Mutating an antibody Fv against a bacterial DUF5615 protein

The target, a DUF5615 domain-containing protein or possibly one domain of it: MSAARLYVDEDVHSAVAAQLRRRGYDVTSAGESGNLGASDGAQLEFAAFQGRAILTFNVGDFCRLHTEYIRTGREHCGVIVSDQVPIGEVVKRCVRLLSTLTADELRGDTQFLGSWR

The starting Fv: VH: DVQLQESGPSLVKPSQTLSLTCSVTGDSIFTGLWSWIRKFPGNRLEYMGYVYDGDYANYNPSLKSRISITRDTSKNQYYLDLNSVTTEDTATYYCANLAQDYWGQGTLVTVSA VL: DIVLTQSPATLSVTPGNSVSLSCRASQSVSSVIHWYQQKSHESPRLLIKATNILQSGIPSRFSGSGSGTDFTLSINSVETEDFGMYFCQQAGTWPLTFGGGTKLEIK

Modelled complex:
Amino acid sequence: MSAARLYVDEDVHSAVAAQLRRRGYDVTSAGESGNLGASDGAQLEFAAFQGRAILTFNVGDFCRLHTEYIRTGREHCGVIVSDQVPIGEVVKRCVRLLSTLTADELRGDTQFLGSWR
Amino acid sequence: DVQLQESGPSLVKPSQTLSLTCSVTGDSIFTGLWSWIRKFPGNRLEYMGYVYDGDYANYNPSLKSRISITRDTSKNQYYLDLNSVTTEDTATYYCANLAQDYWGQGTLVTVSA
Amino acid sequence: DIVLTQSPATLSVTPGNSVSLSCRASQSVSSVIHWYQQKSHESPRLLIKATNILQSGIPSRFSGSGSGTDFTLSINSVETEDFGMYFCQQAGTWPLTFGGGTKLEIK
């Protein structure tokens, strides 16, 4: 019964985190964690260390990082990638994803927000 | 199995630079948050900082002007340099990757005249 | 920096009894509190990640709970192998900080 917790990458508008929190989800951001300016790999590892899935617009880099985690036997708590769409659409799709998948189901997996229209 | 091993001097004089090496086997340091953590007498732990890809590093502000953490991926080693040490830097020093729960065995460094 | 205050500093317990160890944060840490065990002459070992996620290989008698600024590590039916130091650590905000520890010892 554990809902996934979310870490919003710095390339995602800060309003996404705020709007998801208003809806009762446990969400933090790179800025709130003091991690602005860190590389994508550092962001993923911080998110994993916090027990959080990461939400990002950088599809290519995070898919590559996911593959590296699998190859090296490392684990993350989920990677959620999206094309840049309006903030309201990002929030809506995240709500659908987070209300459907548990933290355990998301662990070690990659999800495309486009699949959650 | 992943193993981390600290090496370096056990005694350093005040005002000198403390230099330690972490040798990593069983995993590559090419990616990851490769850290130094120290434990003072009295069991207080301090997270000193880490180095990541492209030589990006982040340091505890309490140490910012004195600390450098670097790596050599060809040797699969990373390093701590702590400048201008005092007796208050006496501690057991650990290399670690906290995200993976990797820890070295720790090495006691005493700063004494 | 976020200060983590652990209490009690020392906790004496008879094996078989249950205990709770407290960690209080100086400000909210978004439930990103980790718990470590360190036995004499050993390196720390992660027990609980992110308040309540039991790590692989850690006995189920260990559990974590809490929110906001107040967090607890619980050990049901303490065994002799459980004696040692316990540290909480926050990972929500840079720099990462540790609590001062609780020593669990035999009564």
């Amino acid at each position: 019964m554990s809902a996934a917790r979310l870490y919003v990458d710095e390339d995602v508008h800060s309003a996404v985190a705020a709007q998801l929190r208003r809806r009762g989800y446990d969400v933090t951001s790179a800025g709130e964690s003091g991690n602005l300016g860190a590389s994508d790999g550092a962001q993923l590892e911080f998110a994993a260390f916090q027990g959080r899935a990461i939400l990002t617009f950088n599809v290519g880099d995070f898919c590559r990082l996911h593959t590296e985690y699998i190859r090296t036997g490392r684990e993350h708590c989920g990677v959620i990638v999206s094309d840049q769409v309006p903030i309201g659409e990002v929030v809506k799709r995240c709500v659908r994803l987070l209300s459907t998948l548990t933290a355990d189901e998301l662990r070690g997996d990659t999800q495309f927000l486009g699949s959650w229209r | 199995d992943v193993q981390l091993q600290e090496s370096g001097p056990s005694l350093v004089k005040p005002s000198q630079t403390l230099s330690l090496t972490c040798s990593v086997t069983g995993d590559s340091i090419f990616t990851g948050l490769w850290s130094w953590i120290r434990k003072f007498p009295g069991n207080r732990l301090e997270y000193m900082g880490y180095v990541y890809d492209g030589d990006y590093a982040n340091y505890n502000p309490s140490l910012k002007s004195r600390i450098s953490i670097t790596r050599d991926t060809s040797k699969n080693q990373y390093y701590l340099d702590l400048n201008s040490v005092t007796t208050e830097d006496t501690a057991t020093y650990y290399c670690a990757n906290l995200a993976q729960d990797y820890w070295g065995q720790g090495t006691l460094v005493t700063v004494s005249a | 920096d976020i200060v983590l205050t652990q209490s009690p500093a020392t906790l004496s317990v008879t094996p078989g009894n249950s205990v709770s160890l407290s960690c209080r944060a100086s400000q909210s840490v978004s439930s990103v509190i980790h718990w470590y065990q360190q036995k004499s002459h050993e390196s720390p070992r992660l027990l609980i990640k992110a308040t309540n996620i039991l790590q692989s290989g850690i006995p189920s008698r260990f559990s974590g709970s809490g929110s906001g600024t107040d967090f607890t590590l619980s050990i049901n039916s303490v065994e002799t192998e459980d004696f040692g130091m316990y540290f909480c650590q926050q990972a929500g905000t840079w720099p990462l900080t540790f609590g001062g520890g609780t020593k669990l010892e035999i009564k």

The site centers on the target helix bearing Ala42, Glu45, Phe46 and Phe49. The heavy chain also reaches target Arg74, and the light chain reaches Arg5, Ser33, Gln50 and Arg52. Numbering is sequential along each chain. All complexes here are computed models, and all binding outcomes are predictions rather than measurements. Each mutant is compared with the parent sequence, the best design up to that point.

1. Does asparagine in place of light-chain Val32 cost any binding? No, predicted binding rises. In CDR-L1, valine rests against target Gln50, whereas asparagine hydrogen-bonds to target Arg52. Neighboring Ser30 and Ser31 gain bonds to target Asp26, and Ser31 also to Arg5, though light-chain Gln89 leaves target Phe49. An amide probably suits this charged patch better than a hydrocarbon. Asn32 joins the parent sequence.

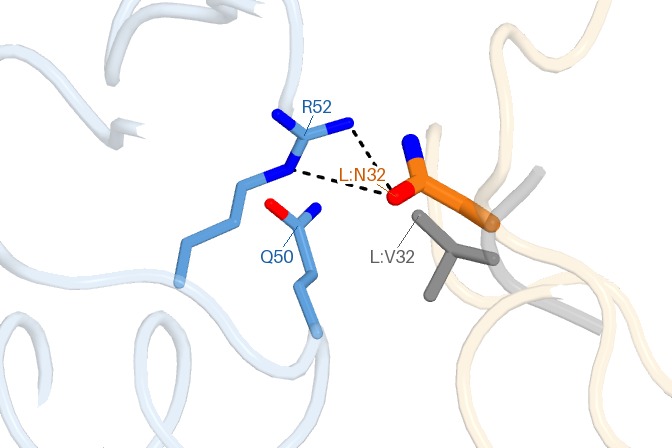
Light-chain Val32 to asparagine near Gln50 and Arg52, with the old side chain gray, the new one orange and target residues blue. Dashes in these pictures mark polar contacts in a single prediction; the discussion ignores those that don't recur across predictions.

2. Should lysine in place of heavy-chain Asn97 be a priority? No, predicted binding falls sharply. This CDR-H3 residue trades a hydrogen bond to target Glu45 for a salt bridge, but brings positive charge close to target Arg74, which loses bonds to heavy-chain Asp27, Ser28 and Thr31. Repulsion or extra length may outweigh the new ion pair.

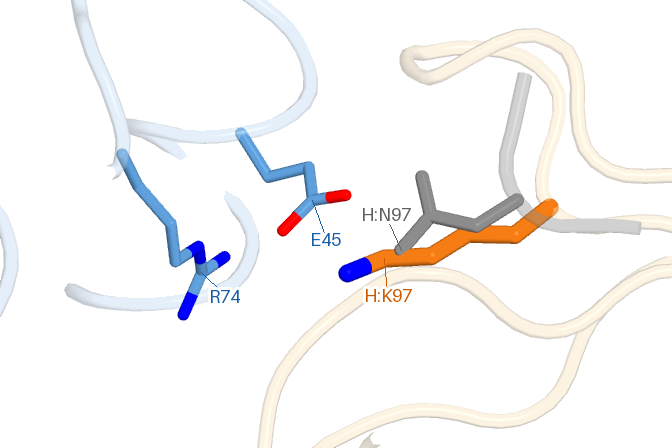
Heavy-chain Asn97 to lysine, with target Glu45 and Arg74.

3. Is threonine in place of light-chain Ser30 a good or bad idea? Neither, as predicted binding holds steady. The CDR-L1 hydroxyl switches partners from target Asp26 to Arg52, plausibly an even trade. Elsewhere, light-chain Trp94 gains contact with target Phe46, and heavy-chain Asn97 loses its bond to Glu45. Serine stays.

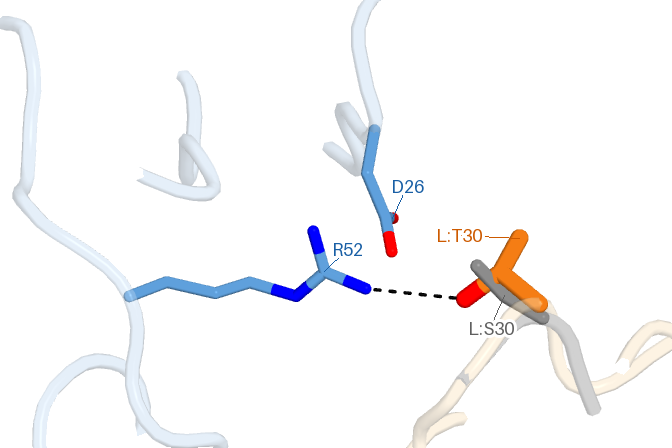
Light-chain Ser30 to threonine, with target Asp26 and Arg52.

4. Is binding lost with aspartate in place of heavy-chain Tyr52? No, the model shows little change. The CDR-H2 ring lies against target Ser39 and Ala42. Aspartate still touches Ala42 and hydrogen-bonds to the side chain and backbone of Ser39, which may compensate for the missing ring. Tyrosine stays.

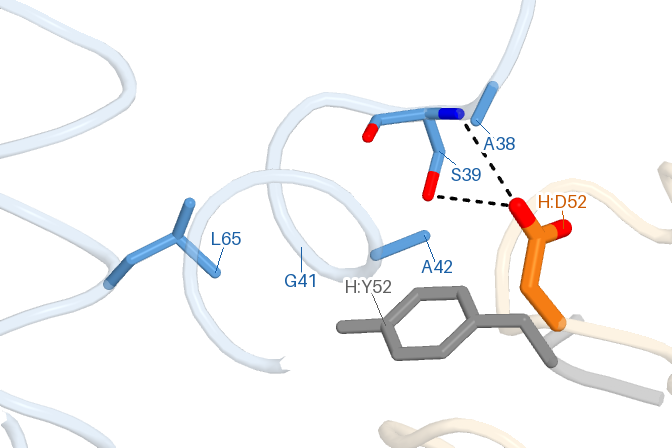
Heavy-chain Tyr52 to aspartate, with target Ser39, Gly41 and Ala42.

5. Does phenylalanine in place of heavy-chain Tyr56 deserve priority? Not particularly, since expected binding is about the same. Tyrosine in CDR-H2 covers target Gly37 and Ala38, while phenylalanine keeps only Ala38. The hydroxyl seems to contribute little, and the parent sequence is unchanged.

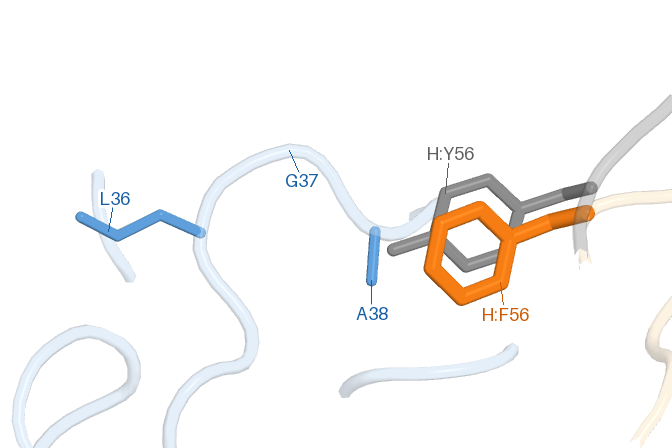
Heavy-chain Tyr56 to phenylalanine, with target Leu36, Gly37 and Ala38.

6. How about alanine in place of heavy-chain Leu33, together with isoleucine in place of light-chain Ala91? A bad idea, with a large predicted drop. In the parent, Leu33 of CDR-H1 contacts target Ala42, Glu45 and Phe46. Ala91 of CDR-L3 touches target Phe49 and bonds to Gln50 through its backbone. The mutant cannot be placed reliably on the target, and the blame cannot be divided between its mutations.

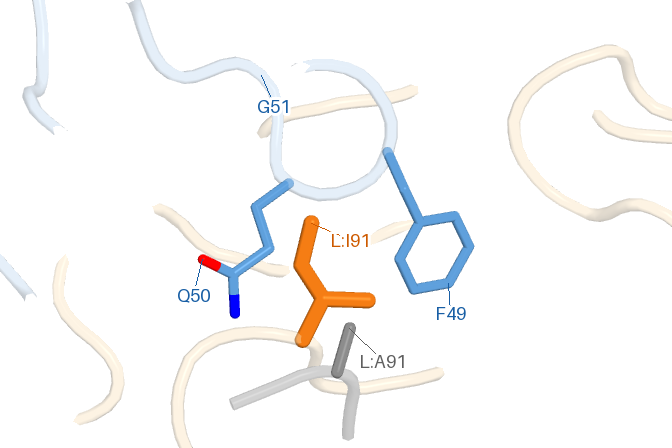
Light-chain Ala91 to isoleucine, with target Phe49, Gln50 and Gly51.

7. Is there a cost to valine in place of heavy-chain Thr31, plus serine in place of light-chain Ile53? Yes, a large predicted loss. In CDR-H1, valine keeps the backbone bond to target Arg74 but replaces the hydroxyl's bond with nonpolar contact. In CDR-L2, isoleucine grazes target Arg5, while serine makes no lasting contact. Bonds from heavy-chain Asn97 and light-chain Ser30 and Ala50 also disappear, although others form. Either mutation could be responsible.

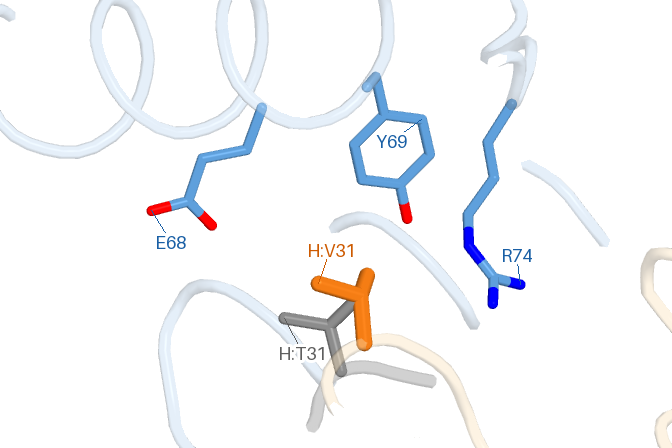
Heavy-chain Thr31 to valine, with target Glu68, Tyr69 and Arg74.

8. Should tyrosine in place of heavy-chain Leu33 be prioritized? No, computed binding is far weaker. Leucine sits against target Ala42, Glu45 and Phe46, but the tyrosine mutant yields no trustworthy complex. With no contacts to inspect, we can only infer that the ring is too large to fit against the helix.

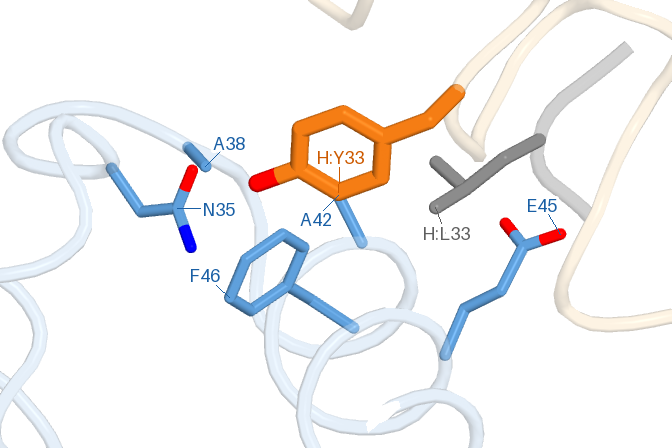
Heavy-chain Leu33 to tyrosine, with target Ala42, Glu45 and Phe46.

9. Is aspartate in place of heavy-chain Ser28 wise or unwise? Neither, for predicted binding holds. This CDR-H1 residue bonds to target Arg74 through its backbone before and after, so its side chain probably matters little. Light-chain Ser31 loses its bond to target Arg5 without evident penalty. Serine stays.

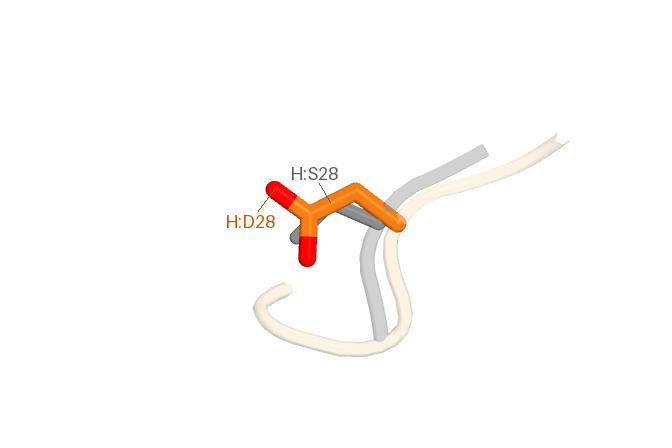
Heavy-chain Ser28 to aspartate, with no target residue close enough to draw.

10. Does methionine in place of light-chain Lys49 sacrifice binding? Yes, predicted binding drops. This framework lysine hydrogen-bonds to the backbone of target Ala48, near the helix's end. Methionine has similar reach but no amino group, and only brushes target Ala48, Phe49 and Gly51. Light-chain Gln89 regains contact with Phe49, apparently too little to compensate.

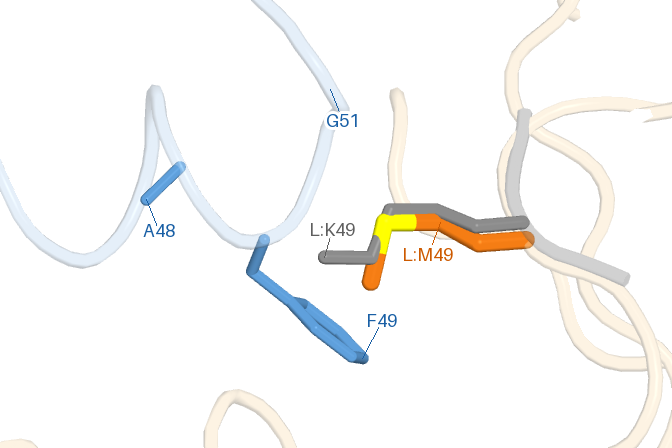
Light-chain Lys49 to methionine, with target Ala48, Phe49 and Gly51.

11. Is phenylalanine in place of heavy-chain Leu98 worth making first? No, predicted binding falls steeply. Leucine in CDR-H3 nestles against target Phe49. Pairing aromatic rings might seem attractive, but the model finds no dependable arrangement for this mutant. Crowding is a plausible, unconfirmed cause.

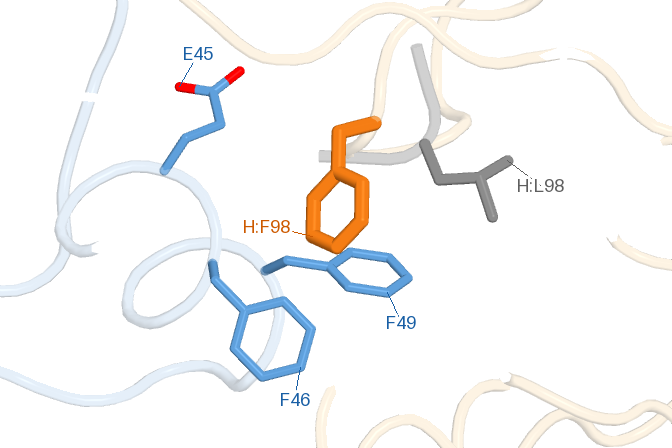
Heavy-chain Leu98 to phenylalanine, overlaid on the parent's pose, with target Glu45, Phe46 and Phe49.

12. How about asparagine in place of heavy-chain Thr31, with leucine in place of light-chain Trp94? A good idea, as predicted affinity rises. Asn31 keeps the backbone bond to target Arg74, while its side chain bonds to Glu68 instead. In CDR-L3, Leu94 preserves the backbone pairing with target Ser33 and adds contact with Asn35 and Phe46. Neighboring Gly92 and Thr93 gain bonds to target Gln50 and Glu32, respectively, though heavy-chain Gln100 leaves Arg74. Neither mutation can be credited alone, and both enter the parent sequence.

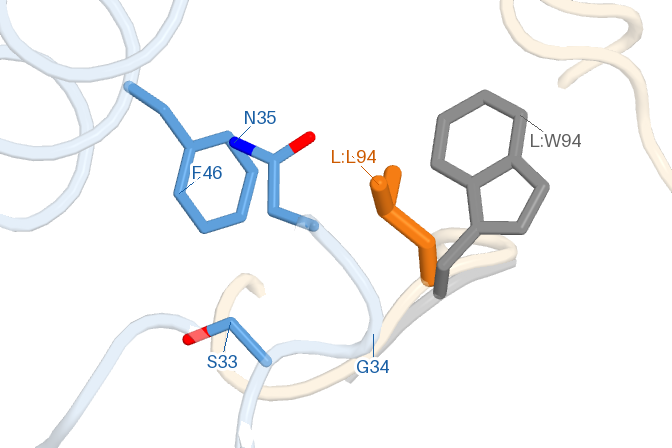
Light-chain Trp94 to leucine, with target Ser33, Asn35 and Phe46.

13. Does threonine in place of light-chain Ser30 cost anything in this new parent? No, predicted binding holds. The hydroxyl again moves from target Asp26 to Arg52, and light-chain Asn32 gains contact with target Gln50. Either small hydroxyl residue seems to serve, and serine stays.

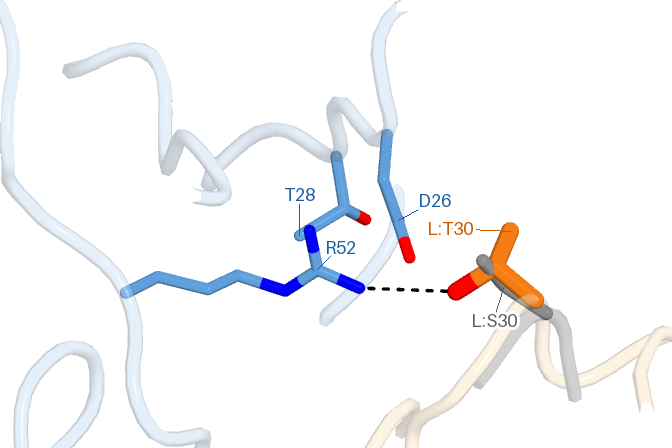
Light-chain Ser30 to threonine, with target Asp26, Thr28 and Arg52.

14. Should we prioritize tyrosines in place of heavy-chain Asn97 and light-chain Asn52? No, expected binding is far lower. Tyr97 still bonds to target Glu45 and adds Arg74, but neighboring Ala99 loses contact with Glu45. In CDR-L2, Tyr52 forfeits asparagine's bond to target Arg5 and finds no stable partner. Light-chain Ser30 and Ser31 also lose bonds, while Asn32 and Lys49 gain contacts. Bulk at either position could be the cause.

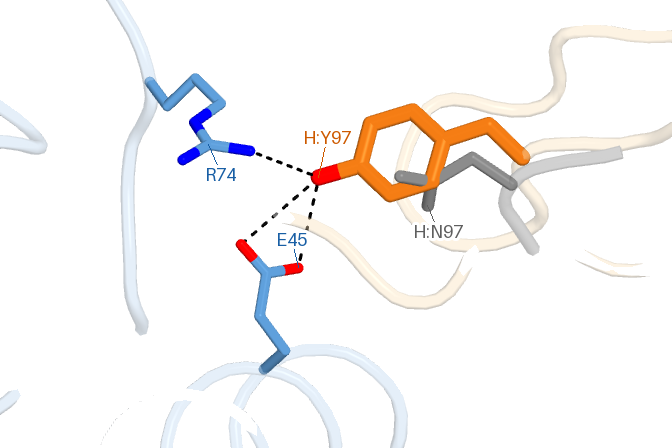
Heavy-chain Asn97 to tyrosine, with target Glu45 and Arg74.

15. Is glutamate in place of heavy-chain Asn31, with leucine in place of light-chain Ala91, a sound idea? No, predicted binding drops. Glu31 retains the backbone bond to target Arg74, but puts negative charge beside Glu68, where asparagine made a hydrogen bond. Leu91 adds contact with target Gln50, yet light-chain Gly92 loses its bond to Gln50 and Leu96 leaves Phe49. Repulsion and crowding are both possible explanations.

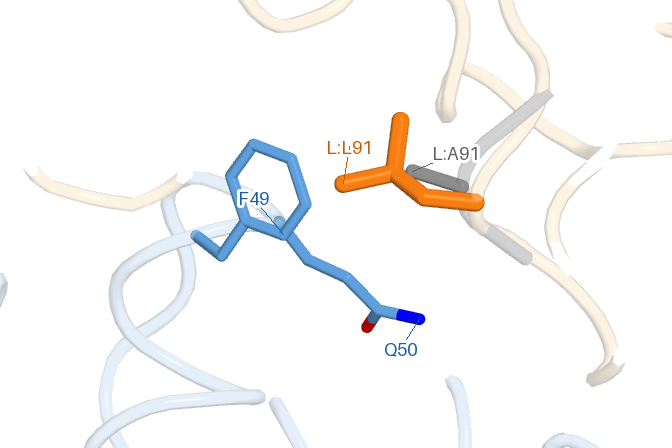
Light-chain Ala91 to leucine, with target Phe49 and Gln50.

16. Does isoleucine in place of light-chain Ala91 carry a cost on its own? Yes, predicted binding is weaker. Like leucine, it keeps alanine's contacts and adds packing against target Gln50, while neighboring Gly92 loses its backbone bond to that residue. Extra bulk probably nudges CDR-L3 out of position, which may also have contributed in mutants 6 and 15.

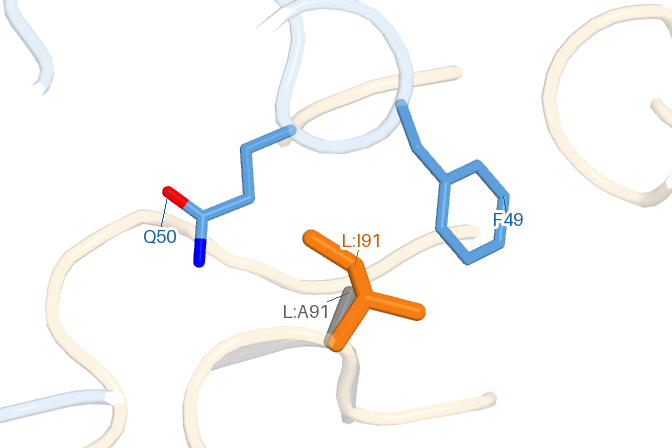
Light-chain Ala91 to isoleucine, with target Phe49 and Gln50.

17. Should glycine in place of heavy-chain Leu33 be a priority? Yes, predicted binding rises. Leucine's contacts with target Ala42, Glu45 and Phe46 give way to a backbone bond to Glu45. Heavy-chain Tyr52 now touches Glu45, and Tyr56 touches Ala42. Target Arg74 loses its bonds to heavy-chain Asp27, Ser28 and Asn31, though Asn31 now leans against it. Removing the side chain may let the heavy chain settle against the helix, consistent with tyrosine's poor result. Alanine was never tested alone. Gly33 joins the parent sequence.

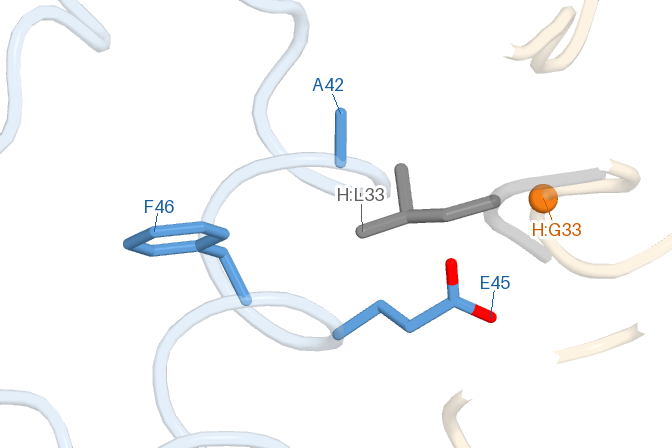
Heavy-chain Leu33 to glycine, with target Ala42, Glu45 and Phe46.

18. Is glutamate in place of light-chain Ser31 a good or bad idea? A bad one, as modeled binding drops. This CDR-L1 serine hydrogen-bonds to target Arg5, Asp26 and Arg52, whereas glutamate merely skims Arg5 and Asp26. Light-chain Asn32 switches from Arg52 to Arg5, and Ala50 loses its bond to Arg5. Despite the nearby arginines, a longer, negative side chain seems ill suited beside Asp26.

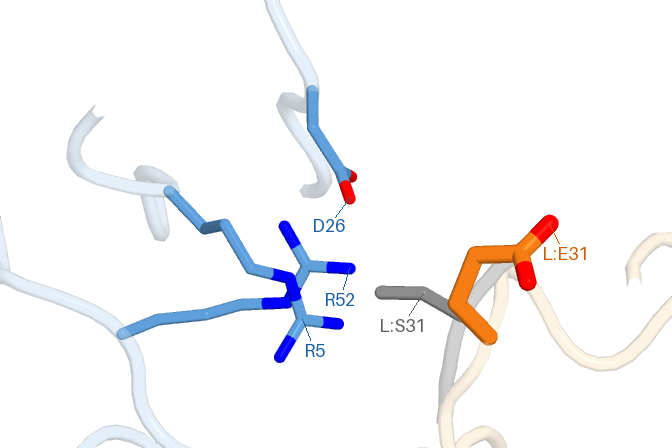
Light-chain Ser31 to glutamate, with target Arg5, Asp26 and Arg52.

Mutant 17 is the best overall, carrying heavy-chain Asn31 and Gly33 with light-chain Asn32 and Leu94. Its modeled interface is confident, and it is predicted to bind far better than the starting Fv.

Its sequence: VH: DVQLQESGPSLVKPSQTLSLTCSVTGDSIFNGGWSWIRKFPGNRLEYMGYVYDGDYANYNPSLKSRISITRDTSKNQYYLDLNSVTTEDTATYYCANLAQDYWGQGTLVTVSA VL: DIVLTQSPATLSVTPGNSVSLSCRASQSVSSNIHWYQQKSHESPRLLIKATNILQSGIPSRFSGSGSGTDFTLSINSVETEDFGMYFCQQAGTLPLTFGGGTKLEIK

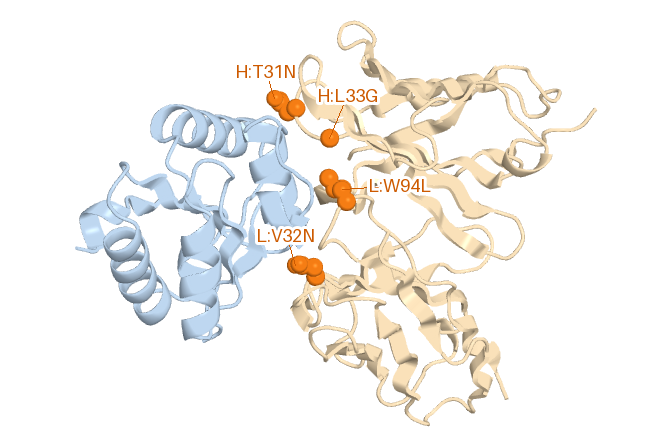
The final complex, with the target pale blue, the binder pale orange and side chains that differ from the start as orange spheres.

Against this target, the predictions favor a close fit to the helix. Glycine at heavy-chain 33 offers its backbone to target Glu45, while heavy-chain Tyr52 and Tyr56 cover Ala42. Target Phe49 is held by heavy-chain Leu98 and light-chain His34, Ala91 and Leu96, with light-chain Lys49 bonding to the backbone of nearby Ala48. Light-chain Leu94 against target Phe46 and heavy-chain Asn31 near Arg74 are favored as a pair.

At target Arg5, Asp26 and Arg52, the predictions favor small, neutral hydrogen-bonding side chains, as in light-chain Ser31, Asn32 and Asn52. Heavy-chain 28, 52 and 56 and light-chain 30 tolerate the mutations tried. The models argue against aromatic rings at heavy-chain 33 and 98, added bulk at light-chain 91, lysine at heavy-chain 97, glutamate at light-chain 31, and removing the amino group of light-chain Lys49.